# Designing a helical binder against a THUMP domain-containing RNA methyltransferase

The target is a THUMP domain-containing class I SAM-dependent RNA methyltransferase from Bacillota, and the binder is a 65-residue minibinder.

Target sequence: MTQWTIHATAAFGLEAVVRRQCEALGFGPCQVEAGHVLFPGSLMTMQKANLYLASADRVLLEVGRFPTESFESLFDAVAAMDWVEILPENARFPVRARTVKSKLASPSDVQKIVKKAIVTSLQKRYAIGHFPEDGALFPIDVTIRHDECVVCLDTTGEGLFKRGYRREKGGAPLKETLAAALVDLSVWTPDRAFADVFCGSGTIVIEAARKARGIAPGLDRSFLFMDWPWADAEGYKKLRRQAMGQIRMDLKTEMLGFDIDPAMVRIAKRNAEEAGVADMVHFLCRDMREVGLQENFGVMISNPPYGKRLEPEEGVRELMESFATRFLNLRSWSVYLLTAMQEFESIAWQKAGKKATRRRKLFNGGEETTYYQFVGPDPKLFR

Starting binder: MDEKVQAVAEKLYEMKKAGATLDEVMEALTDEVFDIMEAGGDYTEENALEIGSDILYALDELEKQ

Here is the predicted structure of the unmutated complex.
């Protein structure tokens, strides 16, 4: 089999961002479903997707797609697949199943039937009665929606947000894949100043710096496919060498992160060292109210602390009023804020006379948030 | 619920006929899903994905006509 249907999974609301990242890598043509971007490709396409996609959650290989309305047809379709070409004798292959608006309505029954069908298929070829499950992991995802079953293989393992550079906990940090999406949704280019005035452990600044430097998001981690005997190991070694050769060390843009908590700044600096960008990014312990920005035409992206949307905690409203007064009144800056505070737009109007240029609703750690975008002037039009 | 899903799919279908880009369609989908969840009170990403999938399924059915 020389071509697969590949799925790059995406958080809800980020599908178009992930599609654009896929297209930029030369993948396609892309189709978009809720939570999935689909494109044709080879094993090398799948391996490149794991290494380079900045905002996807997982990369899946579609093993099969077929209609089914009964457990008998489900079993028969799955058992007819060439599982011996995928699963070695000692494979561990846990099955997860979902059903949505389908005659087969029990996820646990679907999971059991699919597992049994796979085992039956393997027994025909390996001629053994007992499968030692002590080898590599091959997670199987099964979704039946509107009576159509899609069977996928998870090539990634730990979500792609796990870049490999985060060494220390810093509360509940923004996922790296969401941080990369916030940067991609902005007008920032590496020739423009960058700032985050609520940087915490530094994730937004670090992801922007890694993008500018050309560091592949997956360079410092492993993936499940690396343990699979039929993966293209030599091709992946070459791909990694190319990725390392693309890293640019000559960028001059200073990138700034500020946080009032000195413990957060210490963690951010360590994360930047592990991420290979410590010489590009500067983290300072500073109250946001004391931050002065010298550059013109910079881009600011921040995710401030915020309570539940019912009513802001004491001081959070005052913090956002100060933010709006201080940074939305900068003449040449573009300012982006990810917050759950629904009152923020009225604050921006009251303090700076500004409406957001765009708003995008997103999930952050299970919370509904809005990415408010206040796009400033294009520096090319002023120079 | 199914009536709201169908109404959104029809709205997106008309947007596509009028020349909306994929980004515009997906932004509208996202906004409509959040509005549906606000009315129903279930704010999980799992529910958002299910509603979004239902709308896109209905949209595909409209495009086959």
């Amino acid at each position: 089999m020389t071509q697969w249907t590949i799925h790059a999974t995406a958080a809800f609301g980020l599908e178009a961002v992930v599609r654009r990242q896929c297209e930029a890598l030369g993948f396609g043509p892309c189709q978009v479903e809720a939570g999935h971007v689909l494109f044709p490709g080879s094993l090398m396409t799948m391996q490149k997707a794991n290494l380079y996609l900045a905002s996807a959650d997982r990369v899946l290989l579609e093993v099969g797609r077929f209609p089914t309305e009964s457990f008998e047809s489900l079993f028969d379709a799955v058992a007819a697949m060439d599982w011996v070409e995928i699963l070695p004798e000692n494979a561990r292959f846990p099955v997860r199943a979902r059903t949505v608006k389908s005659k087969l309505a029990s996820p646990s029954d679907v999971q059991k039937i699919v597992k049994k069908a796979i085992v039956t298929s393997l027994q025909k070829r390996y001629a053994i009665g007992h499968f030692p499950e002590d080898g590599a992991l091959f997670p199987i995802d099964v979704t039946i929606r509107h009576d159509e079953c899609v069977v996928c293989l998870d090539t990634t393992g730990e979500g792609l947000f796990k870049r490999g550079y985060r060494r220390e906990k810093g509360g509940a940090p923004l996922k790296e894949t969401l941080a990369a999406a916030l940067v991609d949704l902005s007008v920032w280019t590496p020739d423009r100043a960058f700032a985050d005035v609520f940087c915490g452990s530094g994730t937004i600044v670090i992801e922007a710096a890694r993008k500018a430097r050309g560091i592949a998001p997956g360079l410092d981690r492993s993936f499940l496919f690396m343990d699979w005997p039929w993966a293209d190991a030599e091709g992946y070694k070459k791909l990694r060498r190319q990725a390392m050769g693309q890293i640019r060390m000559d960028l001059k843009t200073e990138m700034l992160g500020f946080d009032i908590d000195p413990a957060m700044v210490r963690i951010a600096k360590r994360n930047a060292e592990e991420a290979g960008v410590a010489d590009m990014v500067h983290f300072l312990c500073r109250d946001m109210r004391e931050v002065g920005l010298q550059e013109n035409f910079g881009v600011m992206i921040s995710n401030p602390p915020y309570g539940k949307r019912l009513e802001p905690e004491e001081g959070v409203r005052e913090l956002m009023e100060s933010f709006a007064t201080r940074f939305l009144n900068l003449r040449s800056w573009s300012v982006y804020l990810l917050t759950a505070m629904q009152e923020f737009e009225s604050i921006a109007w009251q303090k700076a006379g500004k409406k957001a240029t765009r708003r995008r609703k997103l999930f952050n750690g299970g919370e509904e948030t809005t990415y408010y975008q206040f796009v400033g002037p294009d520096p090319k039009l002023f120079r | 619920m199914d009536e709201k899903v169908q109404a959104v799919a029809e709205k997106l279908y008309e947007m596509k006929k009028a020349g909306a880009t994929l980004d515009e369609v997906m932004e509208a989908l996202t906004d409509e899903v959040f509005d549906i969840m606000e009315a129903g009170g279930d704010y999980t990403e799992e529910n958002a994905l299910e509603i979004g999938s239902d709308i896109l399924y209905a949209l595909d059915e409209l495009e086959k006509q």

Structures and outcomes alike are computed, not measured: a structure prediction model proposes each complex, and its scoring of the interface decides how a mutation is judged.

## Helix 2 beside R19 and R20

Round 1 makes two mutations in the binder's helix 2, L22V and D23S. Bearing both substitutions, the binder is predicted to bind the target with essentially unchanged strength, so the starting design remains the incumbent. Binder L22 packs against the target's R19, and the smaller V22 still does. D23 has only slight contact with the target's A16 and R20, while S23 forms a hydrogen bond to R20. A likely reading is that both replacements suit this spot about as well as the originals: one stays greasy, and the other swaps an acid near arginine for a polar group that can still bond to it.

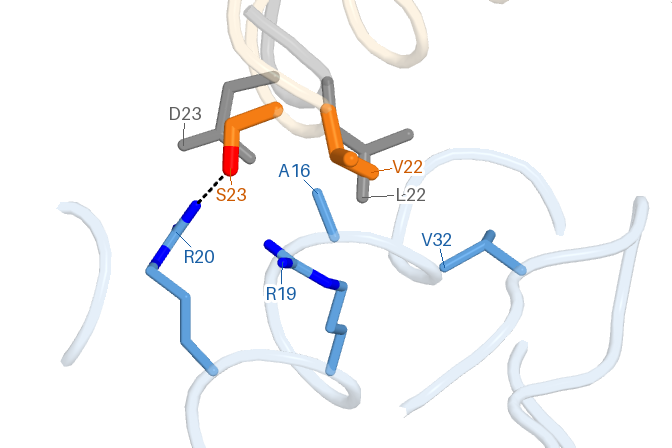
Close-up of L22V and D23S, with the old side chains in gray, the new ones in orange and the target's A16, R19, R20 and V32 in blue. Throughout, dashed lines are the polar contacts of just the one model drawn; the discussion ignores those that don't recur across predictions.

## Helices 2 and 3 around F12 and F363

Round 2 combines F34R in helix 2 with E45D in helix 3. Following these mutations, predicted binding is sharply reduced, and the incumbent stays. In the incumbent, binder F34 lies against the target's F12, K361, F363 and E368. R34 gains a salt bridge with E368 but loses F12. Nearby, E45 hydrogen-bonds to the backbone of F12 and packs on F12 and F363; the shorter D45 gives up the bond and nearly all of that contact. Both changes weaken the hold on F12, which probably matters more than the new salt bridge, though the pair can't be split into separate effects.

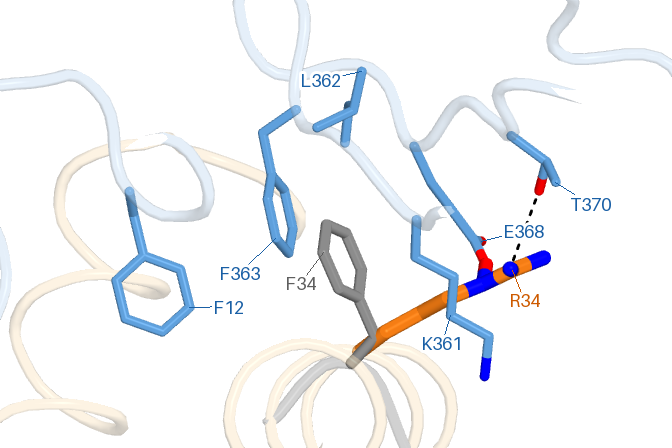
Close-up of F34R, with the target's F12, K361, L362, F363, E368 and T370.

Round 3 tries F34Y with A48T, the latter in helix 3. For this pair, the model expects binding to fall steeply, so the incumbent is kept. The direct contacts don't foretell that. Y34 keeps all of F34's partners, adds the target's L362 and hydrogen-bonds to the backbone of F363, while T48 touches F12 and F363 just as A48 did. The visible loss is next door, where binder E45 no longer bonds to or packs on F12. Adding polar groups to a greasy patch may be part of the cost, but that is only an inference.

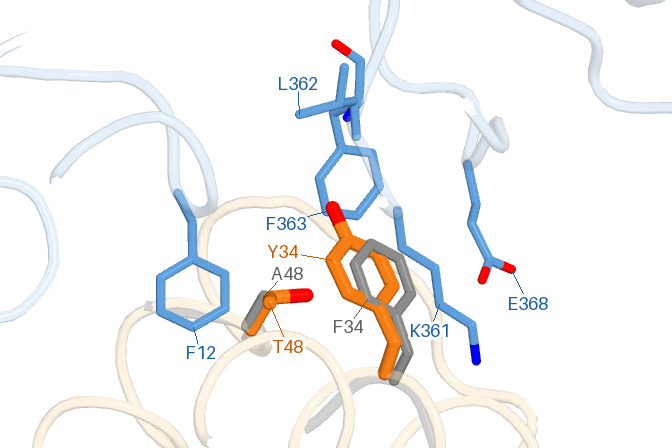
Close-up of F34Y and A48T, with the target's F12, K361, L362, F363 and E368.

## From K101 back to F12

Round 4 places two tryptophans, L22W in helix 2 and D54W in helix 3. The verdict on this variant is destabilizing for predicted binding, and the incumbent stays. W22 keeps R19 and also reaches the target's V32. D54 starts out in a salt bridge with the target's K101; W54 still packs on K101 and adds H146, but it carries no charge. Losing that charge pair is a plausible reason for the drop, although W22 may contribute.

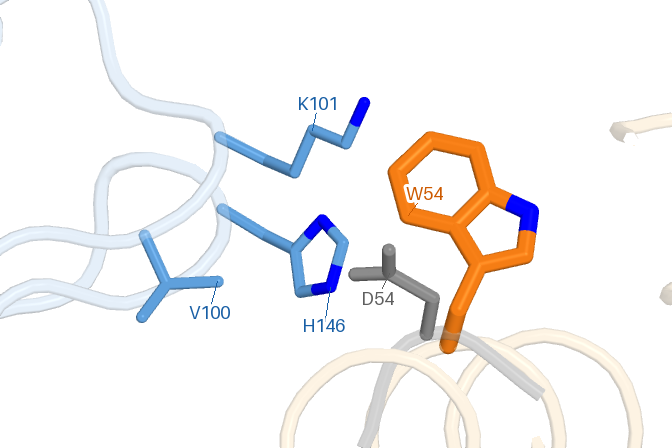
Close-up of D54W, with the target's V100, K101 and H146.

Round 5 returns to F34Y, now alongside G52K in helix 3. Here's the takeaway: predicted binding deteriorates badly, and the incumbent holds its place. This time Y34 hydrogen-bonds to the target's E368 but loses its packing on F12 and F363. G52 has little contact beyond a brush with A34, whereas K52 packs on F12 and A34 and forms a salt bridge with E15. Meanwhile, binder M26 loses its contact with E15. The new polar bonds apparently don't make up for the lost greasy contact at F12 and F363.

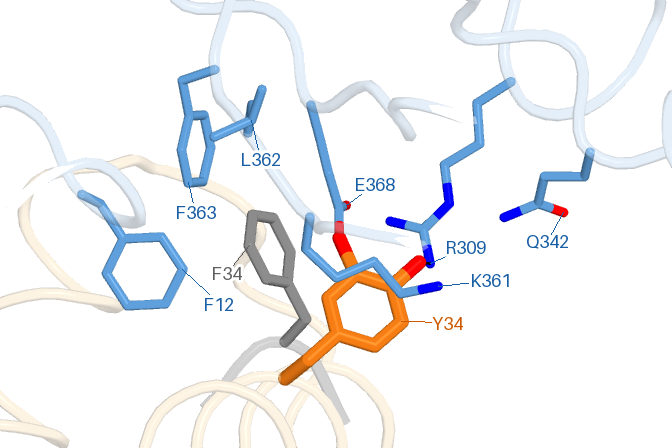
Close-up of F34Y, with the target's F12, R309, Q342, K361, L362, F363 and E368.

Round 6 joins V33S in helix 2 to E45R in helix 3. Bearing these substitutions, the binder is predicted to bind the target far less strongly, so the incumbent is unchanged. S33 still touches F12, but with a smaller, more polar side chain. R45 keeps F363 yet loses both the hydrogen bond to the F12 backbone and the packing on F12, and binder T30 lets go of F12 as well. Weaker contact with F12 is the likeliest common thread.

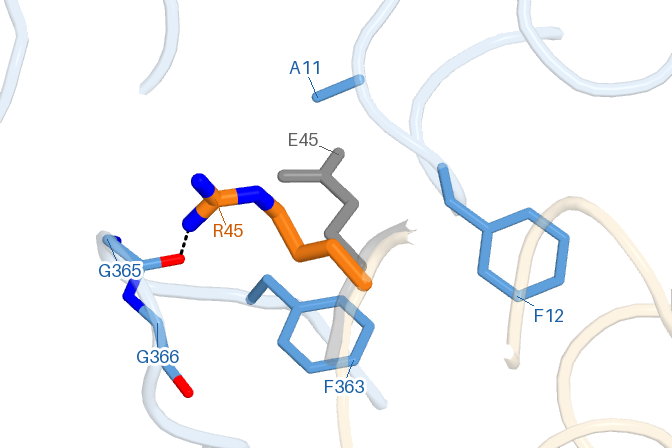
Close-up of E45R, with the target's A11, F12, F363, G365 and G366.

## Helix 3 toward H146 and V100

Round 7 pairs E38K, near the end of helix 2, with Y57R in helix 3. Following these mutations, predicted binding is enhanced, and the variant becomes the new incumbent, carrying K38 and R57 forward. The contacts don't readily explain the gain. E38 had no steady partner on the target, and K38 sits near K361, a like charge that should be mildly unfavorable. R57 packs on the target's H146 just as Y57 did. The one added contact is binder T30 against K361.

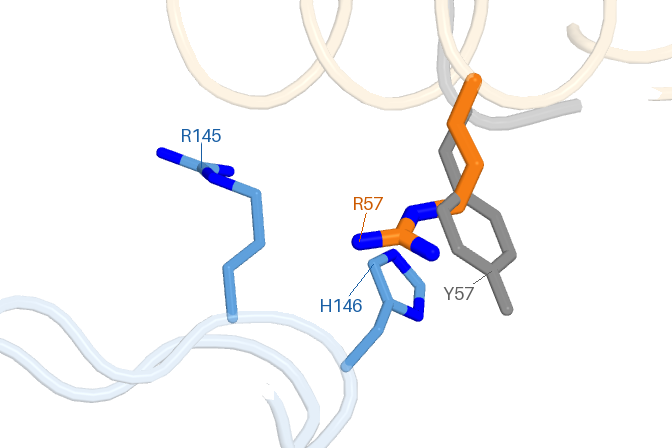
Close-up of Y57R, with the target's R145 and H146.

Round 8 makes E46I and E50W, both in helix 3. For this pair, the model expects binding to fall, and the incumbent stays. E46 holds a salt bridge with the target's R98, while I46 scarcely makes contact there. E50 and W50 both pack on V100. The lost charge pair is a reasonable suspect, since isoleucine offers arginine nothing in its place, but the tryptophan can't be ruled out.

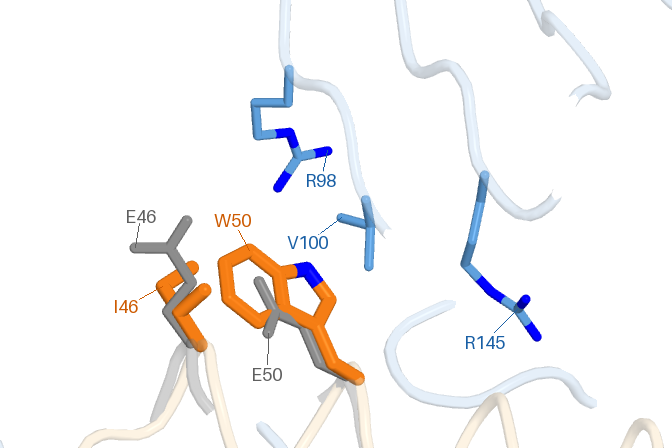
Close-up of E46I and E50W, with the target's R98, V100 and R145.

## The loop and the A11 to G35 surface

Round 9 combines Y43V, in the loop between helices 2 and 3, with L49F in helix 3. The verdict on this variant is stabilizing for predicted binding, and it becomes the incumbent, adding V43 and F49 to K38 and R57. V43 keeps Y43's contact with the target's E368 and gains F363. L49 packs on F12 and A34; the larger, aromatic F49 covers those and also A11 and G35. Elsewhere, binder D23 now packs on A16 and R20, and E27 forms a salt bridge with R360, while D54 loses its packing on K101. Broader greasy contact is the likely benefit, with the credit shared between the two mutations.

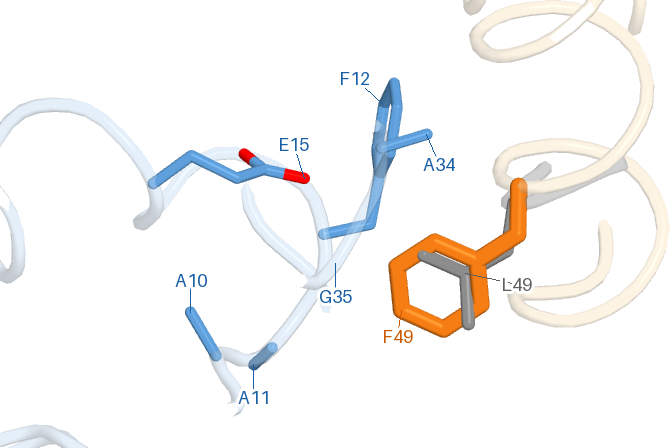
Close-up of L49F, with the target's A10, A11, F12, E15, A34 and G35.

Round 10 tests F34I with K38R, both in helix 2. Here's the takeaway: predicted binding deteriorates, and the incumbent stays. I34 keeps K361 and E368 but loses F12, L362 and F363. R38 preserves K38's salt bridge with E368, though not its packing there. Binder E27 also drops its salt bridge with R360, and M37 its contact with F363. Isoleucine is greasy but smaller than phenylalanine and has no ring, which may be why it can't cover the same surface.

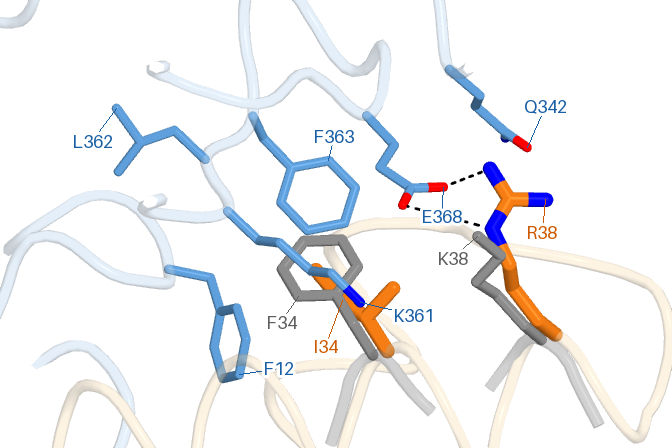
Close-up of F34I and K38R, with the target's F12, Q342, K361, L362, F363 and E368.

Round 11 changes two helix 3 positions, E45M and F49R. Bearing both substitutions, the binder is predicted to bind the target less strongly, and the incumbent is retained. M45 packs on A11, F12 and F363 but can't replace E45's hydrogen bond to the F12 backbone. R49 hydrogen-bonds to the backbone of A10 and stays on F12, yet loses A11, A34 and G35. A charged side chain is probably a poor substitute for an aromatic one on this mostly small, nonpolar surface.

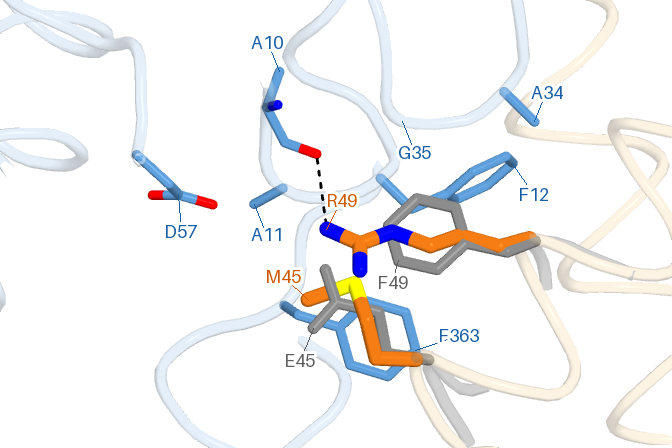
Close-up of E45M and F49R, with the target's A10, A11, F12, A34, G35, D57 and F363.

## Helix 2 across F12 and G13

Round 12 introduces T30I and V33I. Following these mutations, predicted binding is reduced, and the incumbent stays. The local contacts look healthy: I30 keeps F12 and G13 and adds R360 and K361, and I33 stays on F12. The losses are elsewhere, as binder D23 leaves A16, M26 leaves E15 and E27 gives up its salt bridge with R360. The extra bulk may disturb the helix's fit, although the contacts alone don't prove it.

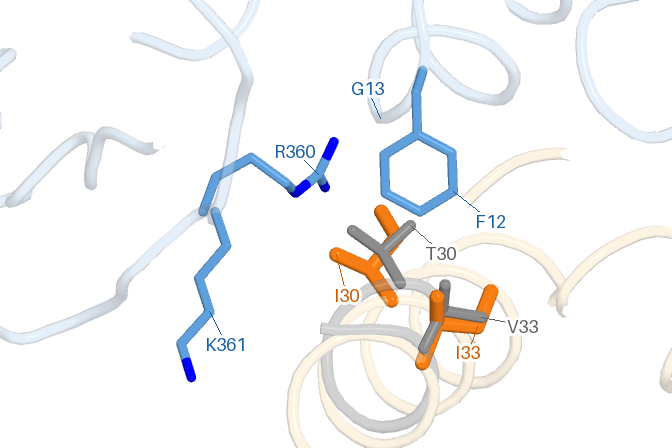
Close-up of T30I and V33I, with the target's F12, G13, R360 and K361.

Round 13 pairs T30W with R57H. For this variant, the model expects binding to fall sharply, so the incumbent remains. W30 keeps F12 and G13, and both packs on and hydrogen-bonds to E15. H57 still packs on H146, and binder S53 gains a hydrogen bond to R145. Against that, D23 loses A16, F34 loses L362 and M37 loses F363. Tryptophan's size may again be the trouble, but H57 could share the blame.

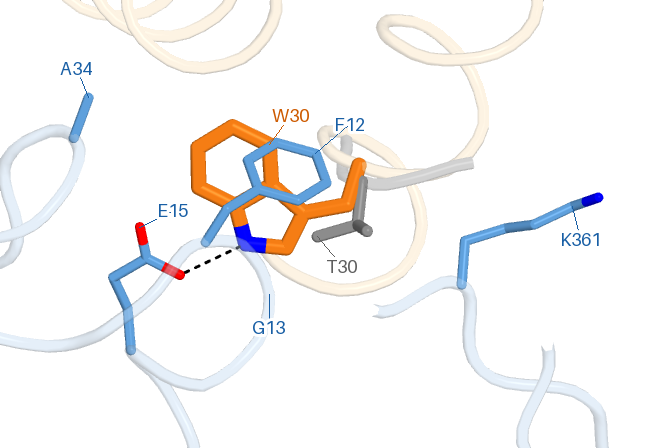
Close-up of T30W, with the target's F12, G13, E15, A34 and K361.

## From V32 and E33 to V100

Round 14 brings back L22V and adds L56H in helix 3. The verdict on this variant is roughly neutral for predicted binding, and the incumbent stays. V22 again keeps R19. L56 packs on E33, while H56 also reaches V32 and A34 and hydrogen-bonds to the backbone of V32. Small contacts vanish elsewhere: D23 with A16, T30 with G13, and K38's packing on E368. These losses may offset the gains.

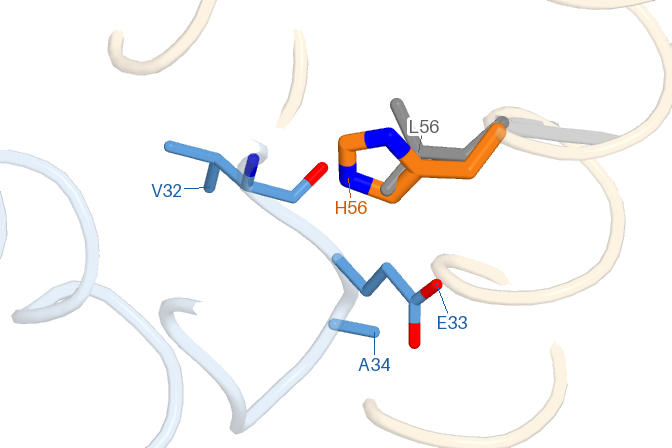
Close-up of L56H, with the target's V32, E33 and A34.

Round 15 makes E27S in helix 2 and E50M in helix 3. Here's the takeaway: predicted binding holds about steady, and the incumbent is kept. E27's salt bridges with R358 and R360 disappear, leaving S27 with little contact. M50 stays on V100, adds K101, and its backbone hydrogen-bonds to R145. Gains at one position may be balancing losses at the other, but the pair can't show that.

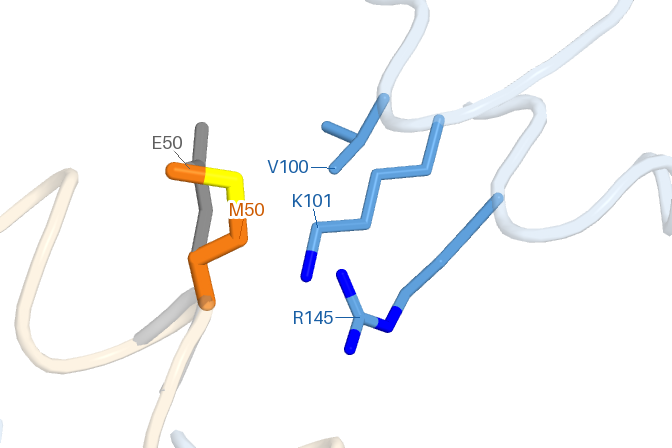
Close-up of E50M, with the target's V100, K101 and R145.

The best design overall is therefore the incumbent from round 9, which differs from the start by E38K, Y43V, L49F and Y57R. It is predicted to bind far better than the starting design, and the model is confident in its interface.

Final binder: MDEKVQAVAEKLYEMKKAGATLDEVMEALTDEVFDIMKAGGDVTEENAFEIGSDILRALDELEKQ

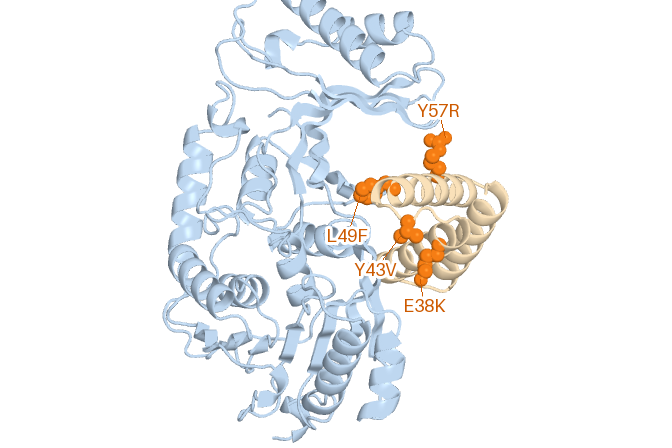
The whole final complex, with the target in pale blue, the binder in pale orange and the side chains that differ from the start as orange spheres.

## What this target wants from a binder

The predictions favor a binder that covers the target's F12 and F363 with greasy side chains. Position 34 is the clearest case: phenylalanine outlasts arginine, tyrosine and isoleucine, though each was tested with a partner. Position 49 seems to want a broad aromatic, and V43 appears to help beside F363.

E45 is worth keeping, since aspartate, arginine and methionine all appear in weaker pairs, and each loses its hydrogen bond to the F12 backbone. T30 and V33 are best left modest in size, and V33 nonpolar.

Around the edge, acids suit the target's basic residues: D54 faces K101 and E46 faces R98, and the pairs that remove them are predicted to be weaker. E27 looks more negotiable. So do L22, where valine is tolerated twice, and L56, where histidine is. K38 and R57 arrive together in a better design, for reasons the contacts leave open.

What to avoid, on these predictions, is putting charge or extra polarity against F12 and F363, or trading a broad greasy contact for a single new polar bond.